The surface this nanobody covers on its target, a BLUF domain-containing protein from Paracoccus, spans two helical stretches where leucines and a methionine lie among charged side chains. Every structure and every effect on binding described here is inferred by computation, not measured.

Target sequence: METAFFLYRSRTELTAKSGQCTDILNEARARNLDLDLTGYLHLEDGRFYQWLEGPAEPLALVRDMILRDPRHRNVEFLWQGDLPERLFDGWRMGFGTSHPGTLFDWVAERGVKVSDLQDFARGLRDFMLNALPTKSI

Starting nanobody: EVQLLESGGGEVQPGGSLRLSCAASGFTISDAAMSWYRQAPGKQREWVSVIFRSGLTYYAESVKGRFTISRDNAKNTLYLQMSSLRAEDTAVYYCAKFPSTSRRSSPYWGQGTLVTVKP

Predicted structure:
Amino acid sequence: METAFFLYRSRTELTAKSGQCTDILNEARARNLDLDLTGYLHLEDGRFYQWLEGPAEPLALVRDMILRDPRHRNVEFLWQGDLPERLFDGWRMGFGTSHPGTLFDWVAERGVKVSDLQDFARGLRDFMLNALPTKSI
Amino acid sequence: EVQLLESGGGEVQPGGSLRLSCAASGFTISDAAMSWYRQAPGKQREWVSVIFRSGLTYYAESVKGRFTISRDNAKNTLYLQMSSLRAEDTAVYYCAKFPSTSRRSSPYWGQGTLVTVKP
């Protein structure tokens, strides 16, 4: 298993339109290019939700950077592990917000039990994957 | 052939300073993210500092304000200037190059240089 990953949520005062949120995205994309990471960032109701994946050592370094970033607080890792291959390949950092069809509507519609953290984490992963543009066949 | 050769380790008293060097060959050092890691006896290897292609630097909390990562592109060499050294800084220090393209999952590592801070 060559692809490590983690999924976390955190609290933030930032909005999608803030300059600091734009800075986070630009920094994440540049960092991920240098470190061969891919992922997706979702911002909804004062929370960041983020999936990051790639080589284990660079990923561990970024995990420490995320824990120390003052632009959010209360970082909670929901899921960590290894994958046979990337889920977000080609995305240095995808980005989404809660504009109609929020994360919580998505999970409710699919019967995801939010009080079960593993079930929520799987639902959140699936939500993020569904938010990506798909290539037409 | 990516090769990384660390030097500059040794014994030092608490409060002392050392500069570590990592001579790189087989790639241009400014084209990669470069990092220092360390491994104390009986512990897992831990990240110390990184310098990205942009020149932006980051530090582990335990060394922030005491260590400085830098590179000299003309010499193709990475540096770690260590100041205010403590007994807890005793470790083998490793230079690392992060892969810039995807087929390798782990960094390239040097052989390491030992830093000993005497109590």
């Amino acid at each position: 298993m060559e692809t490590a990953f983690f999924l976390y949520r955190s609290r933030t005062e930032l909005t999608a339109k803030s300059g600091q949120c734009t800075d986070i995205l630009n920094e994440a994309r540049a960092r991920n290019l240098d470190l061969d990471l891919t992922g997706y960032l979702h911002l909804e109701d004062g929370r960041f939700y983020q999936w990051l994946e790639g080589p284990a050592e660079p990923l561990a370094l970024v995990r420490d950077m995320i824990l120390r970033d003052p632009r959010h607080r209360n970082v909670e890792f929901l899921w960590q592990g290894d994958l046979p291959e990337r889920l977000f390949d080609g995305w240095r950092m995808g980005f989404g917000t809660s504009h109609p069809g929020t994360l919580f509507d998505w999970v409710a519609e699919r019967g995801v039990k939010v009080s079960d953290l593993q079930d929520f984490a799987r639902g959140l992963r699936d939500f993020m994957l569904n938010a990506l543009p798909t290539k037409s066949i | 052939e990516v090769q990384l050769l660390e030097s500059g380790g040794g014994e030092v008293q608490p409060g002392g300073s050392l500069r570590l060097s990592c001579a790189a060959s087989g790639f241009t050092i400014s084209d990669a993210a470069m990092s220092w890691y360390r491994q104390a006896p009986g512990k897992q290897r831990e990240w110390v500092s990184v310098i990205f292609r942009s020149g932006l630097t980051y530090y582990a909390e335990s060394v922030k304000g005491r260590f400085t990562i830098s590179r000299d592109n003309a010499k193709n060499t990475l540096y770690l200037q260590m100041s205010s050294l403590r007994a807890e800084d005793t470790a083998v220090y490793y230079c690392a190059k992060f892969p810039s393209t995807s087929r390798r999952s782990s960094p390239y590592w040097g052989q390491g240089t030992l830093v000993t801070v005497k109590p």

Numbering runs sequentially along each chain, not by an antibody scheme. All mutations are in the binder, mainly in its binding loops (CDRs), and each variant is compared with the baseline, the best design so far.

Q: Binder Phe52 in CDR2 rests against target Arg31, Asp34, Leu35 and Met65, and Phe98 in CDR3 against target Leu35, Pro58 and Leu61. What do F52R and F98N do?

A: They are expected to reduce affinity. The binder sits differently, with its Arg52 forming a salt bridge to target Asp34 and its Asn98 hydrogen-bonding to that residue's backbone. These polar links probably cannot repay the lost hydrophobic packing.

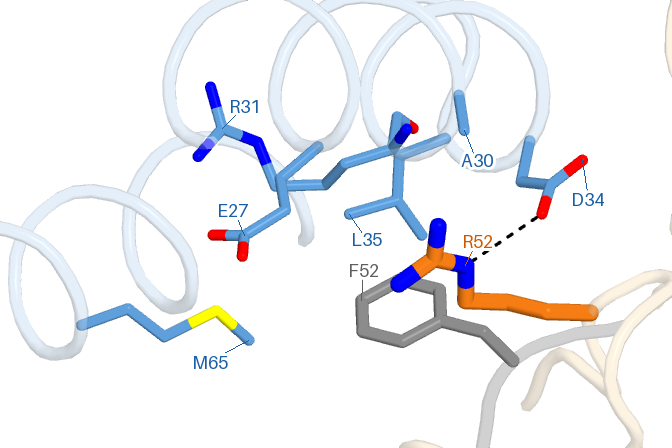
F52R near target Arg31, Asp34, Leu35 and Met65, with the old side chain gray, the new one orange and target residues blue. The close-ups each come from a single predicted structure, whose polar contacts are dashed; the description keeps to bonds found in a majority of the models.

Q: Binder Ala33 in CDR1 grazes target Asp34 and Leu35, while Ser105 in CDR3 brushes target Glu2 and Pro55. What follows from A33S with S105Y?

A: The pair is expected to reduce affinity greatly. No reliable binding arrangement emerges, so contacts cannot explain the loss.

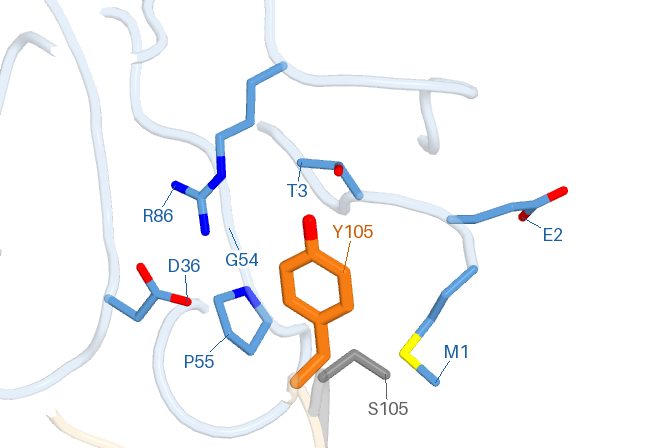
S105Y beside target Glu2, Thr3, Pro55 and Arg86.

Q: What if S105Y instead accompanies S100T, at a CDR3 serine with no lasting target contact?

A: This variant is expected to enhance affinity and becomes the baseline. Binder Tyr105 lies against target Glu2, Thr3, Gly54 and Pro55 and hydrogen-bonds to Thr3 and Arg86. Binder Thr100 grazes target Asp34, while framework Trp47 leaves target Asp64. The tyrosine probably helps by widening the interface, which casts suspicion on A33S in the previous variant.

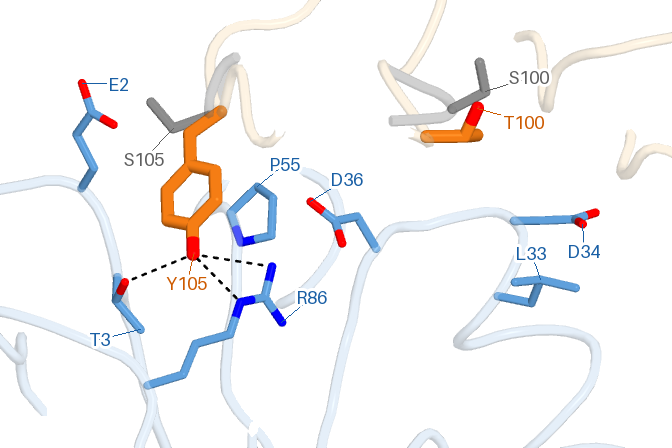
S105Y and S100T with target Glu2, Thr3, Asp34, Pro55 and Arg86.

Q: Binder Phe52 and its CDR2 neighbor Tyr58 both touch target Met65. How does F52R with Y58L fare?

A: A sharp reduction in affinity is expected, and the binder cannot be placed with confidence. Removing two rings may strip too much cover from the hydrophobic patch.

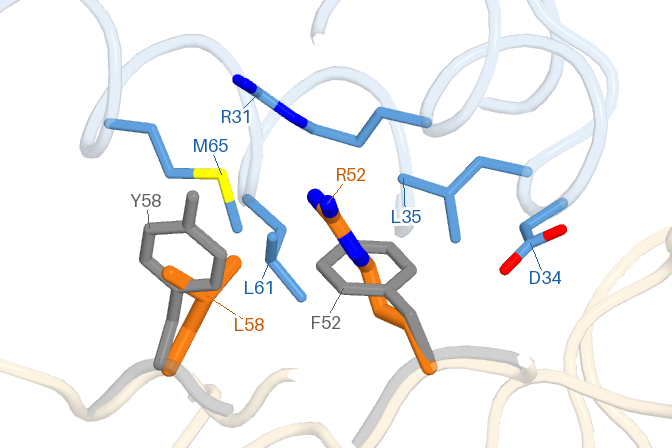
F52R and Y58L overlaid on the earlier pose, with target Arg31, Leu35, Leu61 and Met65.

Q: Binder Arg53 in CDR2 holds target Asp34 through packing, a salt bridge and a backbone hydrogen bond. What happens when R53K joins F98L, which replaces the ring against target Leu35, Pro58 and Leu61?

A: Together they are expected to reduce affinity severely. In a changed pose, binder Lys53 meets target Glu57, and binder Leu98 keeps only target Leu61. Preserving charge and hydrophobicity is apparently not enough, so shape may matter too.

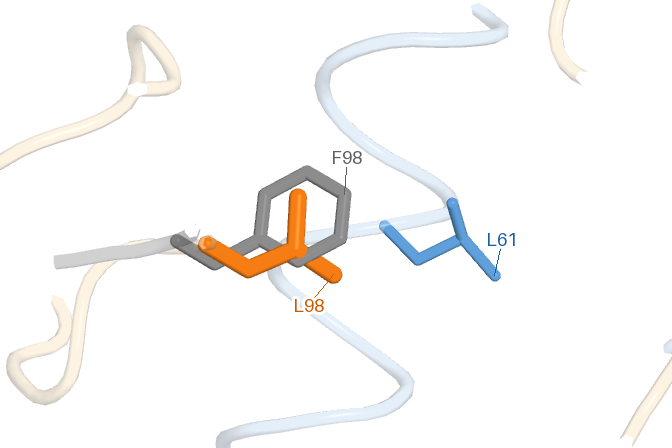
F98L and target Leu61, with the old binder overlaid on the new pose.

Q: Binder Arg53, Tyr58 and CDR3's Pro107 contact target Asp34, Met65 and Glu57, respectively. What comes of R53Y, Y58W and P107K?

A: They are expected to reduce affinity substantially. The binder repositions, its Trp58 making broad contact around target Leu35 and Met65 and its Tyr53 forming a backbone hydrogen bond to target Glu57. Binder Lys107 pairs with target Asp64 but approaches the positive Arg68. That repulsion and the lost salt bridge to target Asp34 may outweigh the gains.

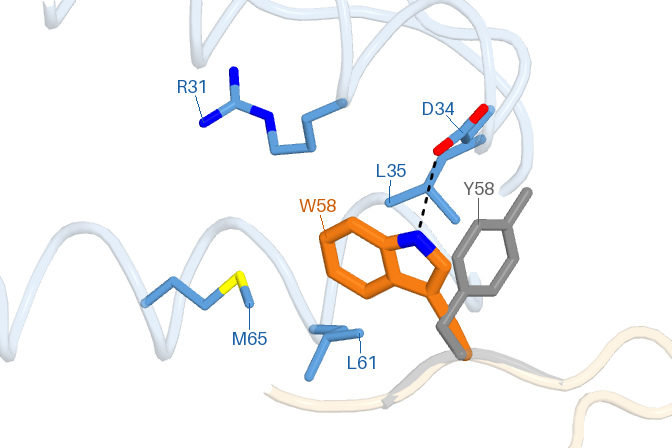
Y58W among target Arg31, Asp34, Leu35, Leu61 and Met65, with the old binder overlaid on the new pose.

Q: Binder Phe52 spans both target helices, while binder Thr100 just reaches target Asp34. What is the effect of F52Y with T100A?

A: Expected affinity is much reduced, with no dependable pose. The added hydroxyl may fit poorly near target Leu35 and Met65, although T100A could contribute.

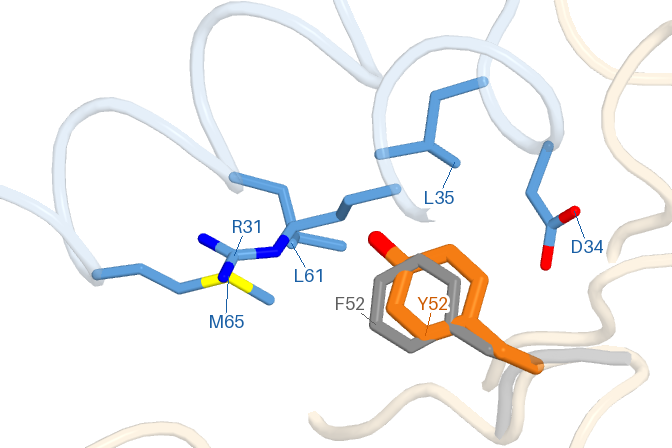
F52Y overlaid on the earlier pose, with target Arg31, Asp34, Leu35 and Met65.

Q: Binder Ala33 and Thr100 both lightly touch target Asp34. What does enlarging them through A33H and T100Y do?

A: It is expected to reduce affinity greatly. The complex is too uncertain to interpret, but there may be little room for rings here.

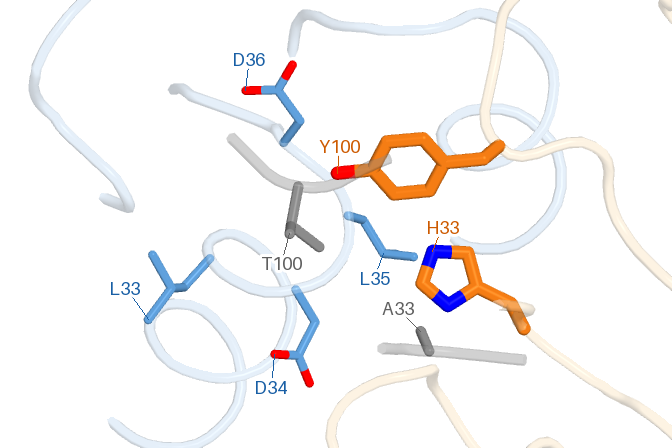
A33H and T100Y beside target Leu33, Asp34, Leu35 and Asp36.

Q: Binder Phe52 covers target Leu35 and Met65, and binder Tyr105 bonds to target Thr3 and Arg86. How do F52L and Y105S compare with the baseline?

A: They are expected to reduce affinity steeply, and no convincing pose is found. The smaller side chains probably weaken two separate anchors at once.

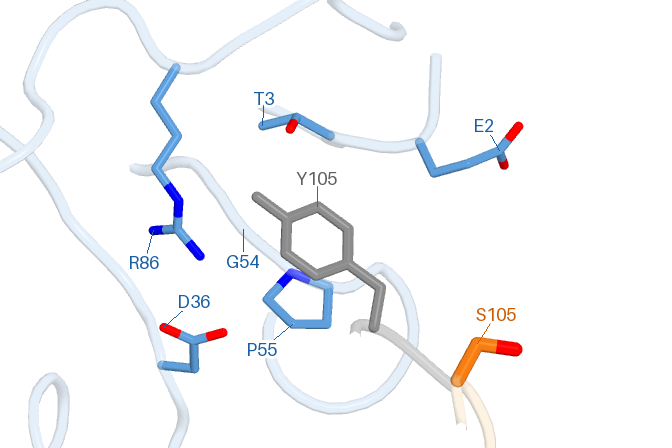
Y105S with target Glu2, Thr3, Pro55 and Arg86.

Q: F52I replaces the ring against target Arg31, Asp34, Leu35 and Met65, while R103G alters a CDR3 residue without a stable partner. What results?

A: A large reduction in affinity is expected, with the binder's placement unresolved. Branched isoleucine may be a poor substitute for a flat ring, and glycine may loosen CDR3.

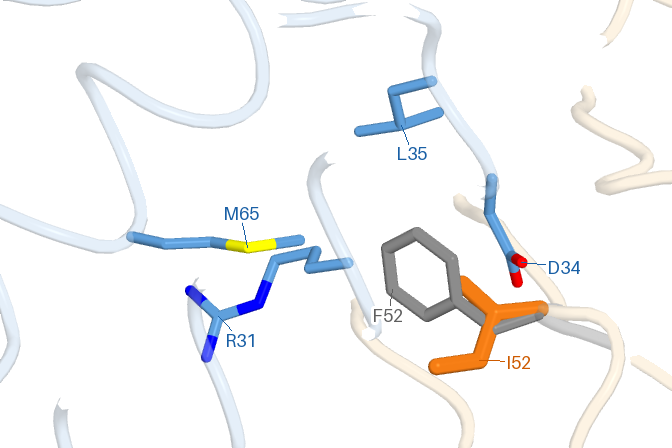
F52I overlaid on the earlier pose, with target Arg31, Asp34, Leu35 and Met65.

Q: Binder Phe98 touches target Leu35, Pro58 and Leu61, whereas CDR3's Thr101 has no consistent contact. What about F98Y with T101N?

A: These mutations are expected to enhance affinity, and both enter the baseline. Binder Tyr98 retains target Leu35 and Pro58 but not Leu61. Binder Asn101 brushes target Asp36, which gains a hydrogen bond from binder Ser102. Adding that bond while keeping a ring may explain the gain, though neither mutation can be credited alone.

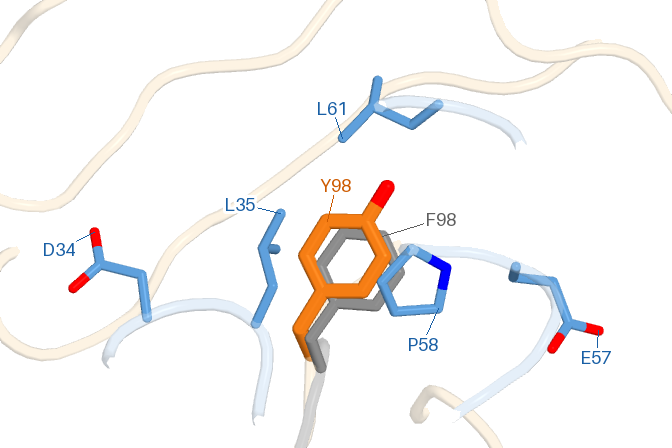
F98Y near target Leu35, Pro58 and Leu61.

Q: Binder Phe52 and Tyr98 share target Leu35, and CDR3's Ser106 has no regular partner. Where do F52L, Y98F and S106N lead?

A: The trio is expected to reduce affinity. Binder Phe98 regains target Leu61, but binder Leu52 loses target Leu35 and Met65, and binder Asn106 stays unengaged. Framework packing against target Asp64 and Arg68 returns, while binder Tyr59 loses a backbone hydrogen bond to that arginine. Thinner packing at position 52 is a plausible cause.

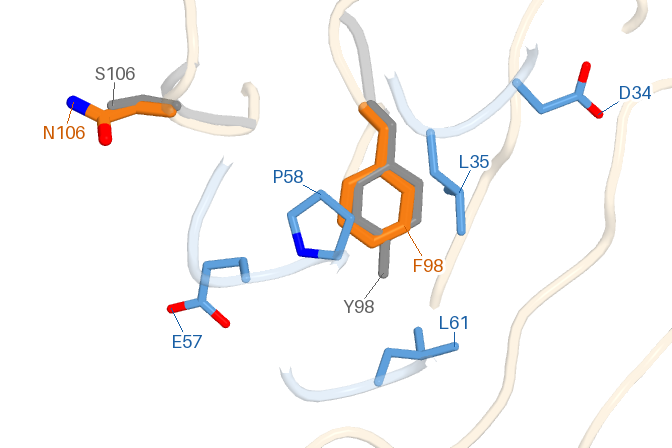
Y98F and S106N with target Leu35, Glu57, Pro58 and Leu61.

Q: Binder Ile29 in CDR1 and Leu56 in CDR2 lack persistent contacts, and binder Arg103 skims target Met1. What do I29V, L56S and R103K bring?

A: They are expected to enhance affinity, and all three join the baseline. Binder Val29 and Ser56 remain unengaged and Lys103 still skims target Met1, so the contacts do not explain the gain.

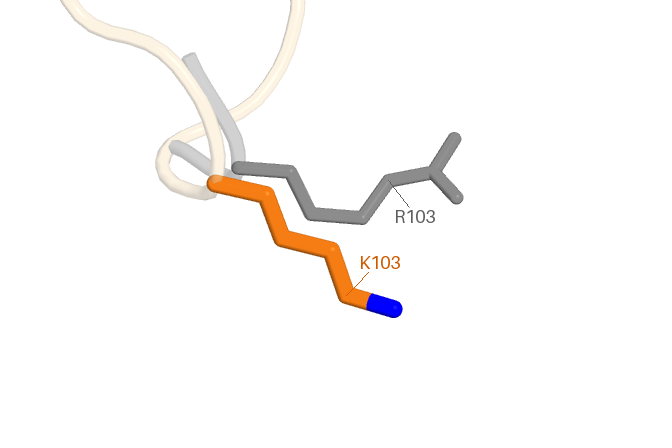
R103K, with no target residue close enough to draw.

Q: Binder Arg53 now touches target Leu33 as well as Asp34, binder Tyr98 covers target Leu35 and Pro58, and binder Tyr105 has added target Met1 to its contacts. How do R53S, Y98T and Y105W fare?

A: This variant is expected to reduce affinity heavily. Binder Ser53 hydrogen-bonds to target Asp34 without a salt bridge, and binder Thr98 makes only glancing contact. Binder Trp105 shifts to target Pro55, Glu57 and Pro58, losing the tyrosine's hydrogen bonds. Binder Val50, Tyr59 and Pro107 also lose contacts, suggesting widespread loosening.

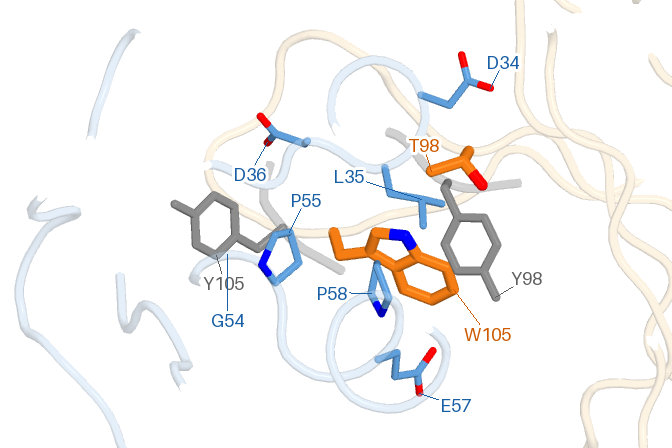
Y105W and Y98T with target Asp34, Leu35, Pro55, Glu57 and Pro58.

Q: Binder Arg53 pairs with target Asp34, and binder Tyr105 lies along the target's first three residues. What happens with R53T and Y105I?

A: Reduced affinity is expected. Binder Thr53 still touches and hydrogen-bonds to target Asp34, but binder Ile105 keeps only target Pro55. The missing salt bridge and smaller contact area probably both matter.

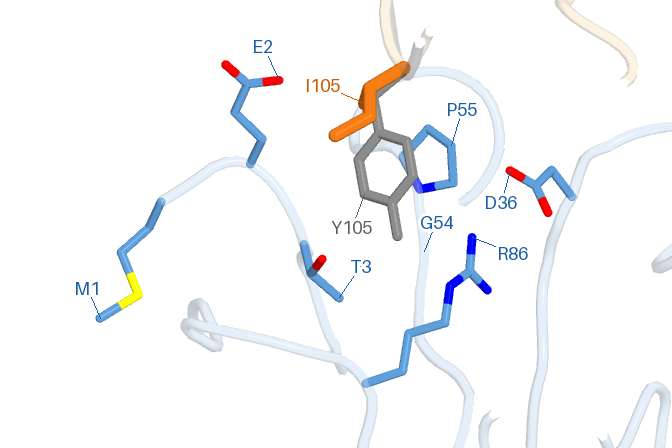
Y105I beside target Glu2, Thr3, Pro55 and Arg86.

Q: Binder Arg53 bonds to target Asp34, binder Ser102 to target Asp36, and binder Tyr105 to target Thr3 and Arg86. What is the effect of R53H, S102L and Y105E?

A: They are expected to reduce affinity greatly. Binder His53 keeps only the backbone hydrogen bond, Leu102 merely grazes target Asp36 and Arg92, and binder Glu105 holds only target Thr3. Rearranged packing around target Glu57 and Pro58 apparently cannot compensate.

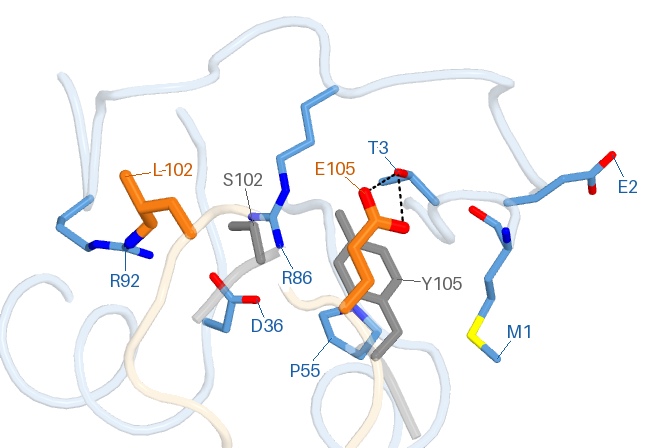
Y105E and S102L with target Thr3, Asp36, Arg86 and Arg92.

The best design overall carries I29V, L56S, F98Y, S100T, T101N, R103K and S105Y. Together these are expected to enhance affinity greatly over the start, and the interface is predicted with confidence.

Final nanobody: EVQLLESGGGEVQPGGSLRLSCAASGFTVSDAAMSWYRQAPGKQREWVSVIFRSGSTYYAESVKGRFTISRDNAKNTLYLQMSSLRAEDTAVYYCAKYPTNSKRYSPYWGQGTLVTVKP

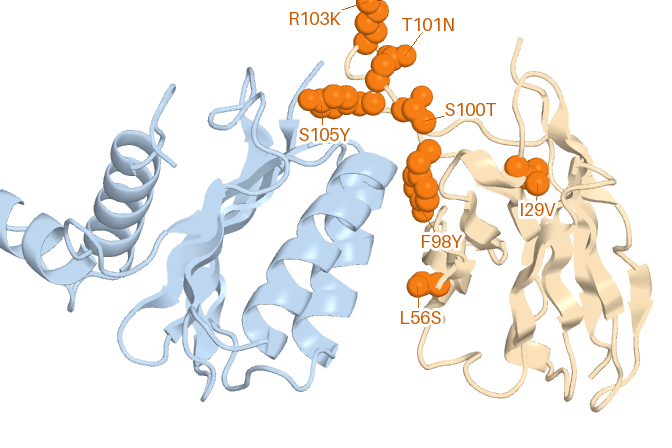
The final complex, with the target pale blue, the binder pale orange and side chains that differ from the start as orange spheres.

The predictions favor aromatic cover for this target's hydrophobic patch: binder Phe52 over target Leu35 and Met65, and binder Tyr98 over target Leu35 and Pro58. Binder Trp47 and Val50 add packing at target Leu61, and binder Tyr58 at target Met65. Around this core, they favor salt bridges from binder Arg53 to target Asp34 and from binder Glu61 to target Arg68, plus binder Ser102's hydrogen bond to target Asp36. Tyrosine suits binder position 105, where it both packs broadly and hydrogen-bonds to target Thr3 and Arg86.

They disfavor replacing binder Phe52, Arg53 or Tyr105, even with similar residues, removing the ring at position 98, or enlarging binder Ala33. Because every variant combines mutations, each of these preferences remains an inference.